# Reading an antibody interface on a GST N-terminal domain-containing protein

The target, a GST N-terminal domain-containing protein from a Halobacteriovoraceae bacterium: MKLYGSLASPYVRRIRIQLEDRKYDFEPINVFSDEGQKELLKYAPTMRVPLLVDRDNVIWDSLLIAQYIAGNPFSLDLQKELVLINEMSDSGIQLYQLRKFNLDSNDKGEFSQNNLRRISSILEYFEQRNLEKWDILSQWLYCTLDWFSFREVYSWKEHSPKLVKFMQDHKDRPYISQTSPG

The starting antibody Fv: VH: EVQLVESGGGVVQPGGSLRLSCAASGFKLSGYAMHWVRQAPGKGLEWVSVIRLHGINKYYADSVKGRFSISRDDSKNSLYLQMNSLRTEDTALYYCAKQAKRDSNIPFKPNYEMDVWGQGTTVTVSS VL: QSVLTQPPSASGTPGQRVTISCSGSSSDIESKLINWYQQLPGTAPKLLIYSNDQRASGVPDRFSGSKSGTSASLAISGLQSEDEADYYCAASDFSGVTVFGGGTKLTVL

A model of the two together, with the target as the first chain:
């Protein structure tokens, strides 16, 4: 079983945490390099990570990979909440890339502003969500919030004291420190 | 003790402006969405405006859109309502209210109860 | 159009049970969580019931809330003279835009 990814990606980190001590090969990929794109194109047309190769099975994206590893489909309600985390994460990626490529480094455009509005709205949903269980939802949320801090994507801590406590409560768990982006 | 105190009410002619303030104590304003609710003499409660806790998203009742502006200064632990182009029908007692922050086990059903209210400040718009 | 409909008045005698209804559409009631506020004469509103049926801190257990279909109800058992007040139901969407019912004036005879 081989997982293509980058160590800084929250989408990849959630899968690495779910795999725990299972045996797999991790293959680092730069999705912006010609070499990385050629390698990914051997298996899938997406040129994105995470990508899981397990014998004859090639699985993307992280939602399908997570269900494949679990051996069961997720409930509709769980899938909807995981998709909320993806919507927030995708908005964060768009802000990060617009800044990194100097396309809107000051967040002035309507596209960047709409992404900020979406992130803040979804953070409020999770600030009131009971997160006492350490489950796949909690793990995905942890990865995105940690990445927001690591890349300075969105300053969420001042407004989200429950999420700050959530991060503190789980920072010393197995596979959390081992998978830190920085 | 958690407390909200409104100020800045008064008597003003139609077309005039007022700025209401709400001072919070016993909690950090930055952690909570905040509302303005008004009550005309002898009438029921009417929701006016909300500012979400991140300060990015603000919403208004249709009756006040374009005339009222909600804001917050978390460093001063204070909420504001700038009221412009006032009309006689804006005459009311104006409350500020804190939205509760309770853990929810019911996904996708927002429950934004207002658990702490101030005593209100009176706005009278008359010729 | 979001409208929560309450009877304008209700009455009872001490010791009786009174119910106050709050009705609306499926999008106004059924799909949302309903809160109830008490407003004693000359005072600010106070949170009474949240999440359909949960009592706020310090609220006596003779106050109860329920919801069925497109109707929510506030029930007051063992009615007391201090329960004479206005009562409002309310619901919110994800923005925090809140709709209050028209209010019910409860008179204790």
């Amino acid at each position: 079983m081989k997982l293509y990814g980058s160590l800084a990606s929250p989408y990849v980190r959630r899968i690495r945490i779910q795999l725990e001590d299972r045996k797999y090969d991790f293959e680092p990929i730069n999705v912006f390099s010609d070499e990385g794109q050629k390698e990914l194109l051997k298996y899938a047309p997406t040129m994105r990570v995470p990508l899981l190769v397990d014998r004859d099975n090639v699985i993307w994206d992280s939602l399908l990979i997570a269900q494949y590893i679990a051996g069961n489909p997720f409930s509709l309600d769980l899938q909807k909440e995981l998709v909320l985390i993806n919507e927030m994460s995708d908005s964060g990626i768009q802000l990060y890339q617009l800044r990194k490529f100097n396309l809107d480094s000051n967040d002035k455009g309507e596209f960047s502003q709409n992404n900020l509005r979406r992130i803040s709205s979804i953070l409020e949903y999770f600030e009131q969500r009971n997160l006492e269980k350490w489950d796949i939802l909690s793990q995905w949320l942890y990865c995105t919030l940690d990445w927001f801090s690591f890349r300075e994507v969105y300053s969420w801590k001042e407004h989200s004291p429950k999420l700050v406590k959530f991060m503190q409560d789980h920072k010393d768990r197995p596979y959390i420190s081992q998978t830190s982006p920085g | 003790e958690v407390q909200l105190v409104e100020s800045g009410g008064g008597v003003v002619q139609p077309g005039g402006s007022l700025r209401l303030s709400c001072a919070a104590s016993g909690f950090k304003l930055s952690g909570y969405a905040m509302h303005w609710v008004r009550q005309a003499p002898g009438k029921g409660l009417e929701w006016v405006s909300v500012i979400r806790l991140h300060g990015i998203n603000k919403y208004y009742a249709d009756s006040v859109k374009g005339r009222f502006s909600i804001s917050r200064d978390d460093s001063k632990n204070s909420l504001y309502l700038q009221m412009n182009s006032l009309r006689t029908e804006d005459t009311a007692l104006y409350y500020c209210a804190k939205q509760a922050k309770r853990d929810s086990n019911i996904p996708f059903k927002p429950n934004y109860e207002m658990d702490v209210w101030g005593q209100g400040t009176t706005v009278t718009v008359s010729s | 159009q979001s409208v929560l409909t309450q009877p304008p008045s209700a009455s009872g005698t001490p010791g009786q049970r009174v119910t106050i209804s709050c009705s609306g559409s499926s999008s106004d009631i059924e799909s949302k969580l309903i809160n109830w506020y008490q407003q004693l004469p000359g005072t600010a509103p106070k949170l009474l019931i949240y999440s359909n049926d949960q009592r706020a801190s310090g609220v006596p257990d003779r106050f109860s809330g329920s919801k069925s279909g497109t109707s929510a109800s506030l029930a007051i058992s063992g009615l007391q003279s201090e329960d004479e007040a206005d009562y409002y139901c309310a619901a919110s969407d994800f923005s925090g835009v809140t709709v209050f019912g028209g209010g019910t004036k409860l008179t204790v005879l």

The site is largely helical and rich in charge. It includes target residues from Asp77 to Leu84, from Leu116 to Asn130, and from Tyr154 to Lys162. Antibody residues carry H: or L: for the heavy or light chain, target residues have no prefix, and numbering is sequential along each chain.

All structures here are computed, so every effect on binding is a prediction rather than a measurement. Each candidate is made from, and compared with, the baseline: the best design so far.

## CDR-H3 at Tyr125 and CDR-H2 at Glu124

What does an added hydroxyl do in H:Phe108Tyr, in CDR-H3? The modelled interface holds about level. The phenylalanine rests against Lys80, Glu81, Leu84 and Tyr125, whereas tyrosine makes no lasting contact, and H:Lys101 stops packing against Glu127. The contacts do not explain why these losses cost so little.

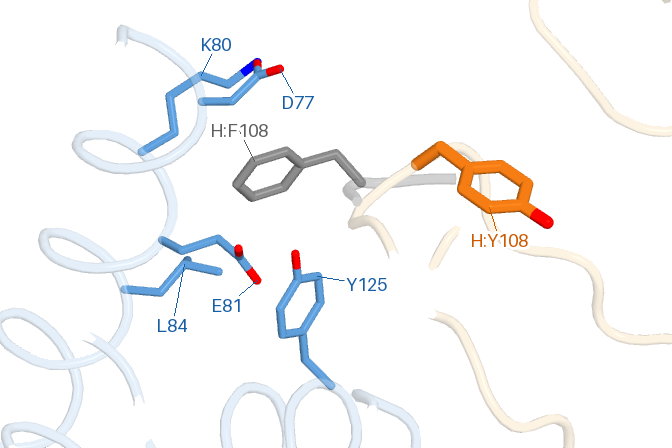
H:Phe108Tyr beside Lys80, Glu81, Leu84 and Tyr125, with the old side chain gray, the new one orange and target residues blue. Only one of the repeated predictions is pictured each time, with dashes for its possible hydrogen bonds; the discussion ignores those that don't recur across predictions.

Does the larger ring of H:Phe108Trp make a difference? By the model, this candidate is about as likely to bind as the baseline. Tryptophan only grazes Tyr125, while neighbouring H:Pro107 settles against Tyr125 and Arg129, perhaps making up for the lost packing.

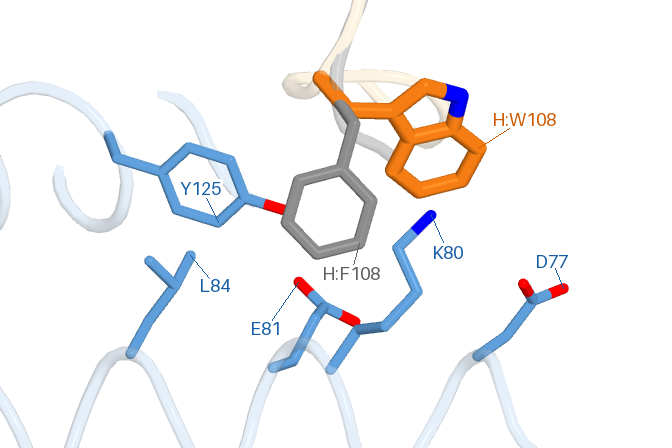
H:Phe108Trp with Lys80, Glu81, Leu84 and Tyr125.

Can one positive side chain replace another in H:Arg52Lys, in CDR-H2? The modelled interface is essentially unchanged. Lysine keeps both the packing and the salt bridge with Glu124, as its long, charged side chain would suggest. Elsewhere, H:Tyr112 gains contact with Gln128, and H:Asn57 loses its hydrogen bond to Ser120.

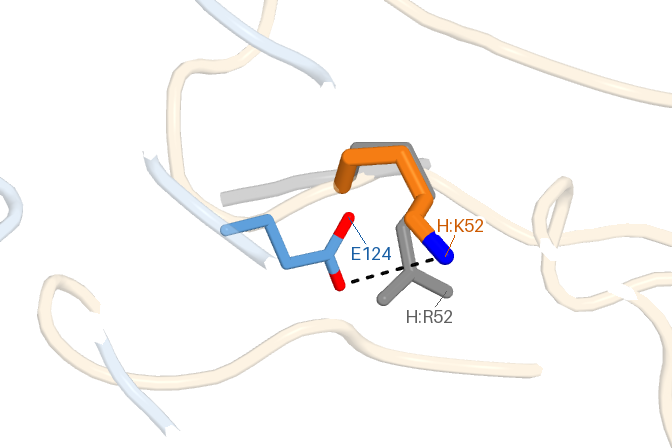
H:Arg52Lys with Glu124.

## CDR-H1, CDR-L3 and CDR-H3

How does H:Ser30Asp/L:Phe94Ile, changing CDR-H1 and CDR-L3 together, fare? It is less likely to bind, by the model. Aspartate keeps the backbone hydrogen bond to His159, but isoleucine loses the phenylalanine's faint contact with Tyr125. H:Leu53 no longer packs against His159, and the bond from H:Asn57 to Ser120 disappears. A negative charge near Glu158 may be unwelcome, though neither substitution is tested alone.

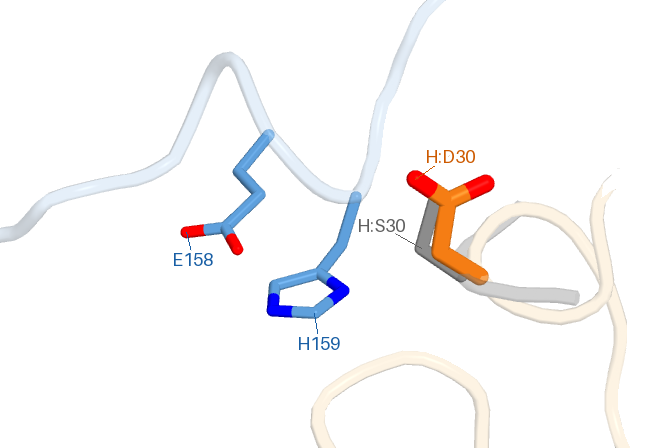
H:Ser30Asp with Glu158 and His159.

What happens when H:Phe108Asn swaps a ring for a small amide? The modelled interface neither improves nor deteriorates appreciably. Asparagine merely brushes Asp77, Lys80 and Tyr125. The phenylalanine's broad packing therefore seems to matter less than its appearance suggests.

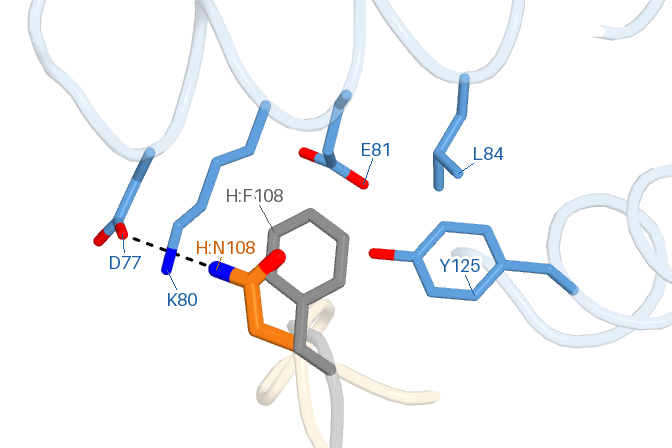
H:Phe108Asn with Asp77, Lys80, Glu81, Leu84 and Tyr125.

And the CDR-H3 pair H:Phe108Val/H:Tyr112Arg? The predicted likelihood of binding stays much the same. Valine keeps only a light touch on Tyr125, and arginine skims Gln128 just as the tyrosine does. H:Pro107 now leans on Tyr125, and H:Asn105 forms a backbone hydrogen bond with Arg129, suggesting that this loop can redistribute its contacts.

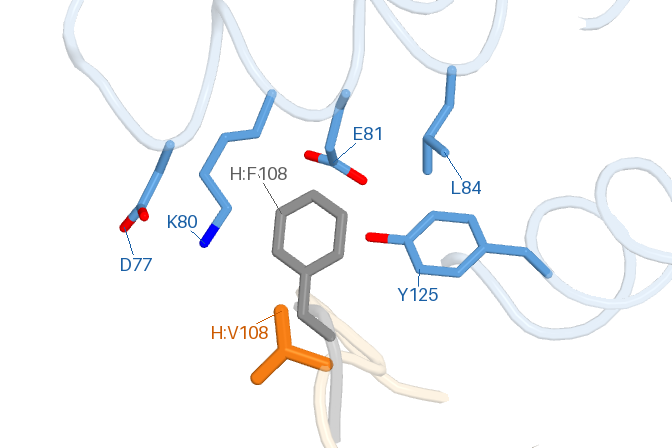
H:Phe108Val with Lys80, Glu81, Leu84 and Tyr125.

## Around Arg117, Ser120 and Asn130

What follows from H:Asn57Trp/H:Pro107Asn, in CDR-H2 and CDR-H3? The candidate is far less likely to bind, by the model, and cannot be placed reliably on the target. In the baseline, H:Asn57 packs against Arg117 and hydrogen-bonds to its backbone and to Ser120, while H:Pro107 lightly touches Asp77, Glu81 and Tyr125. Tryptophan may be too bulky, or losing proline may loosen the loop; the pair cannot separate these explanations.

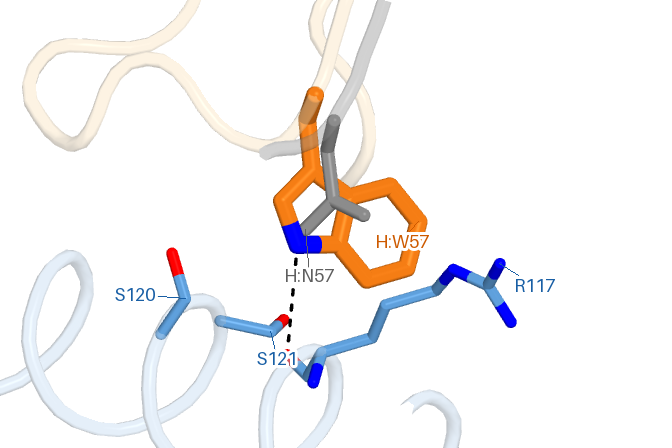
H:Asn57Trp with Arg117, Ser120 and Ser121.

What about H:Asn57Asp, which keeps the shape but adds a charge? The modelled interface deteriorates sharply. Aspartate loses both hydrogen bonds and hardly reaches Arg117, despite their opposite charges. H:Arg52 also stops packing against Glu124, and H:Ile56 against Tyr154. A likely reason is that an amide can donate a hydrogen bond to a backbone carbonyl, whereas a carboxylate cannot.

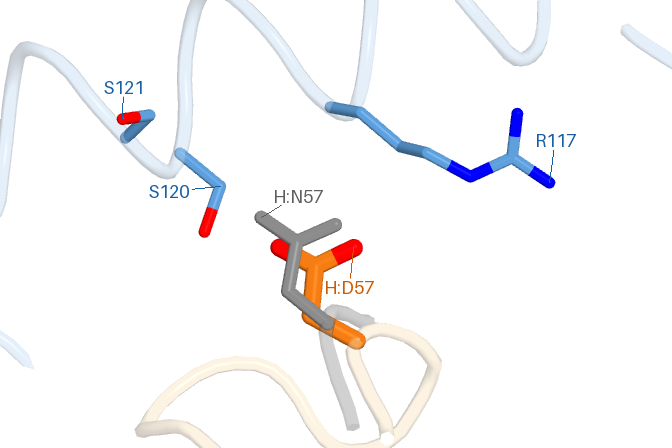
H:Asn57Asp with Arg117, Ser120 and Ser121.

Does H:Asn105Arg, in CDR-H3, shift the balance? By the model, binding is about as likely as before. Asparagine just touches Asn130, and arginine finds no stable partner. H:Lys101 trades its packing and salt bridge with Glu127 for packing against Gln128, while H:Arg102 meets Tyr125 and hydrogen-bonds to its backbone. These changes appear to cancel.

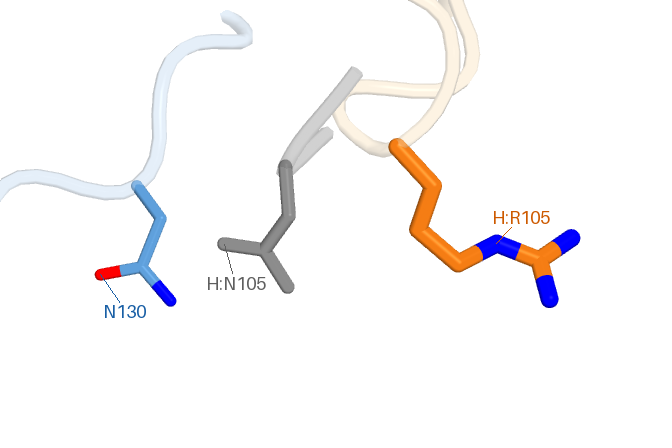
H:Asn105Arg with Asn130.

Where does H:Ser30Gly/H:Arg52Leu leave the design? The modelled interface remains on a par with the baseline. Glycine loses the backbone hydrogen bond to His159, and leucine gives up the salt bridge, scarcely touching Glu124. The bond from H:Asn57 to Ser120 goes too. In possible compensation, H:Leu53 gains a backbone hydrogen bond with Glu124 and packs against Glu127, while H:His54 reaches Trp156.

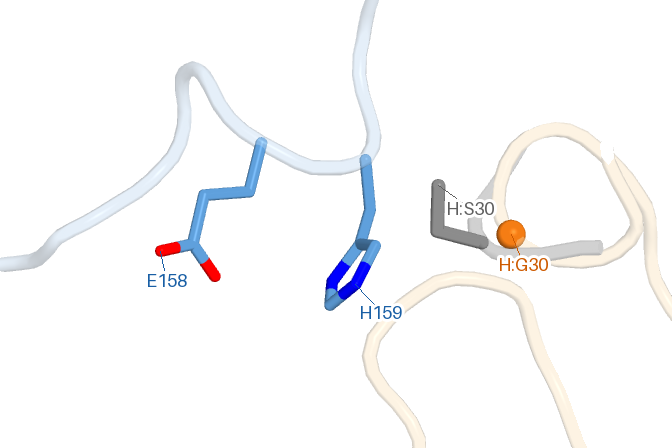
H:Ser30Gly with Glu158 and His159.

How do two tyrosines fit in H:Asn57Tyr/H:Asn105Tyr? The modelled interface deteriorates severely, leaving no trustworthy arrangement from which to read new contacts. The substitutions remove the amide that bonds to Arg117 and Ser120 and the one that grazes Asn130. Position 57 is the likelier cause, since all three candidates that replace it fare much worse, but tyrosine at 105 could contribute.

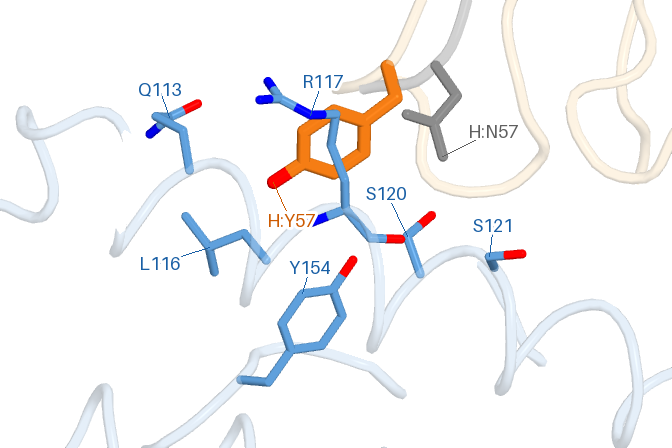
H:Asn57Tyr with Leu116, Arg117, Ser120, Ser121 and Tyr154.

## The His159 patch and the CDR-H3 loop

Can an amide stand in for an imidazole in H:His54Asn, in CDR-H2? The candidate is much less likely to bind, by the model. Histidine nestles among Ser120, Leu123, Glu124, Tyr154 and His159 and hydrogen-bonds to Tyr154. Asparagine makes only glancing contact with Ser120, Tyr154 and His159. H:Ile56 also loses its packing against Tyr154, and H:Asn57 its bond to Ser120. The ring probably supplies both the bulk and the polar reach that seat this loop.

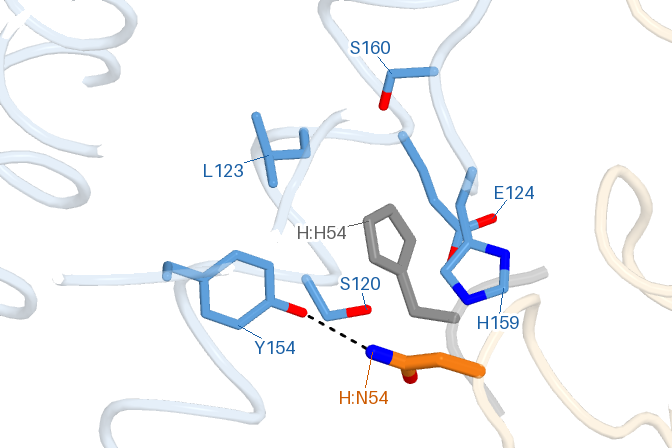
H:His54Asn with Ser120, Leu123, Glu124, Tyr154 and His159.

What do the two new charges of H:Ser30Lys/H:Asn105Asp bring? The modelled interface improves, and this candidate becomes the baseline. In place of serine's backbone bond to His159, lysine lies against Glu158 and forms a salt bridge with it. Aspartate turns a faint touch on Asn130 into packing and a hydrogen bond, and H:Pro107 settles against Asp77 and Glu81. Charge pairing and a well-placed hydrogen-bond acceptor are both plausible reasons, but neither substitution can be credited alone.

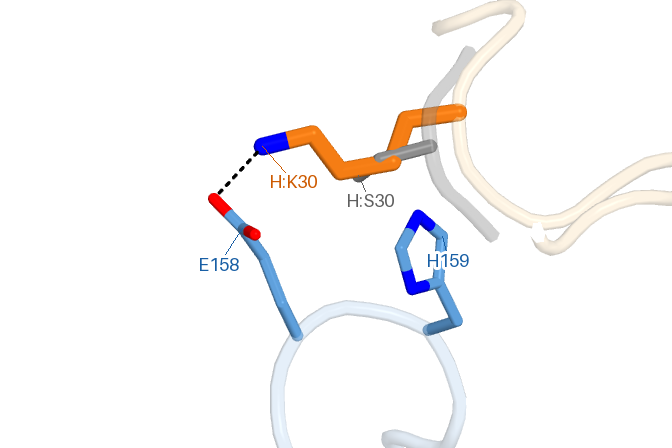
H:Ser30Lys with Glu158 and His159.

With those substitutions carried forward, what does H:Asp103Gln do in CDR-H3? The modelled interface stays roughly where it is. Aspartate's salt bridge with Lys162 gives way to hydrogen bonds from glutamine to the backbone of Glu127 and Asn130, and H:Ile56 gains packing against Leu116. One kind of polar contact seems to substitute for another, and the baseline keeps aspartate.

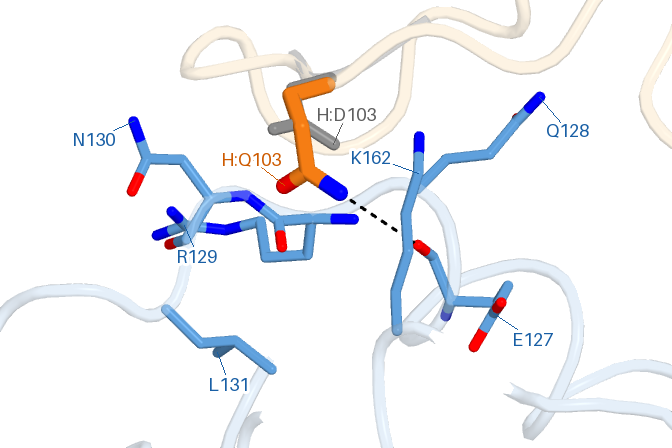
H:Asp103Gln with Glu127, Gln128, Arg129, Asn130 and Lys162.

Next door, does H:Ser104Asn matter? By the model, it leaves the chance of binding much as it is. Serine makes backbone-to-backbone hydrogen bonds with Gln128 and Asn130, and asparagine keeps only the first. Packing also lapses between H:His54 and Glu124, H:Asp105 and Asn130, and H:Pro107 and Asp77. Why this costs so little is unclear, and serine stays.

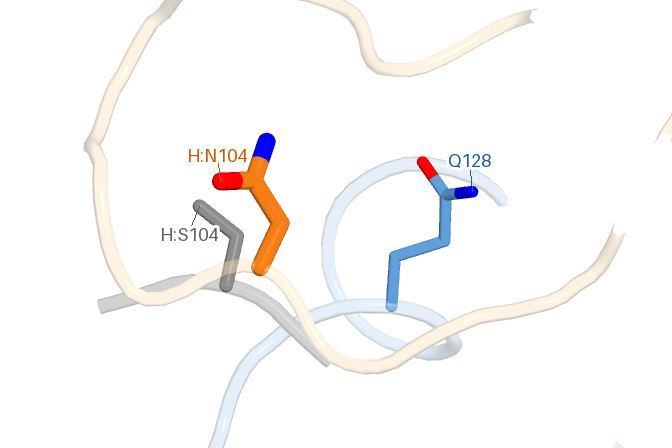
H:Ser104Asn with Gln128.

What comes of H:Pro110Met, further along CDR-H3? The candidate is more likely to bind, by the model, and becomes the baseline. Proline has no consistent contact with the target, whereas methionine lies against Tyr125 and Gln128. Its flexible, nonpolar side chain probably covers surface that proline cannot reach, outweighing the loss of packing between H:Asp105 and Asn130.

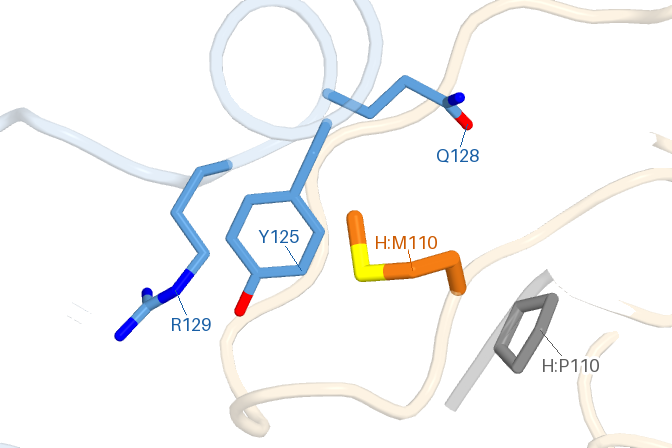
H:Pro110Met with Tyr125, Gln128 and Arg129.

## The whole interface

The best design carries H:Ser30Lys/H:Asn105Asp/H:Pro110Met: VH: EVQLVESGGGVVQPGGSLRLSCAASGFKLKGYAMHWVRQAPGKGLEWVSVIRLHGINKYYADSVKGRFSISRDDSKNSLYLQMNSLRTEDTALYYCAKQAKRDSDIPFKMNYEMDVWGQGTTVTVSS VL: QSVLTQPPSASGTPGQRVTISCSGSSSDIESKLINWYQQLPGTAPKLLIYSNDQRASGVPDRFSGSKSGTSASLAISGLQSEDEADYYCAASDFSGVTVFGGGTKLTVL

By the model, it is far more likely to bind than the starting antibody, and its interface is predicted with confidence.

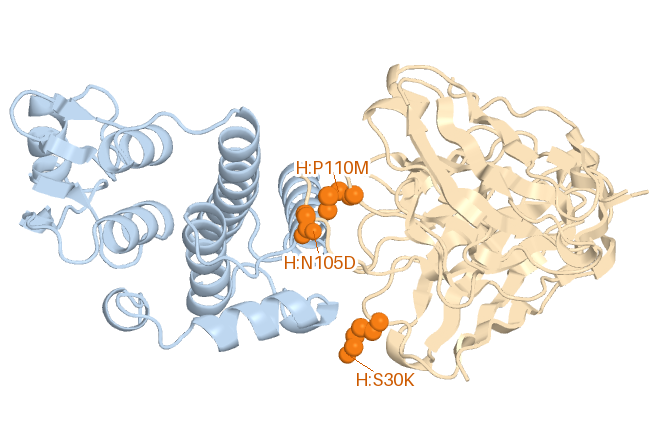
The final complex, with the target pale blue, the binder pale orange and side chains that differ from the start as orange spheres.

The predictions favor keeping the core of CDR-H2: a histidine ring at H:54, bonded to Tyr154, and a small, neutral amide at H:57, bonded to Ser120 and the Arg117 backbone. H:Leu53 and H:Ile56 pack alongside them, though neither is varied here.

Around that core, they favor methionine at H:110, against Tyr125 and Gln128, and the combination of lysine at H:30 with aspartate at H:105. In the final model, the aspartate still hydrogen-bonds to Asn130, while the lysine packs against Glu158 without a clear salt bridge. Positions H:52, H:103, H:104 and H:108 all touch the target yet tolerate the replacements tried, so a visible contact is not necessarily an essential one.

Above all, the predictions argue against asparagine at H:54 and aspartate at H:57. Large aromatics at H:57 and aspartate at H:30 also look unfavorable, though that evidence comes only from paired substitutions.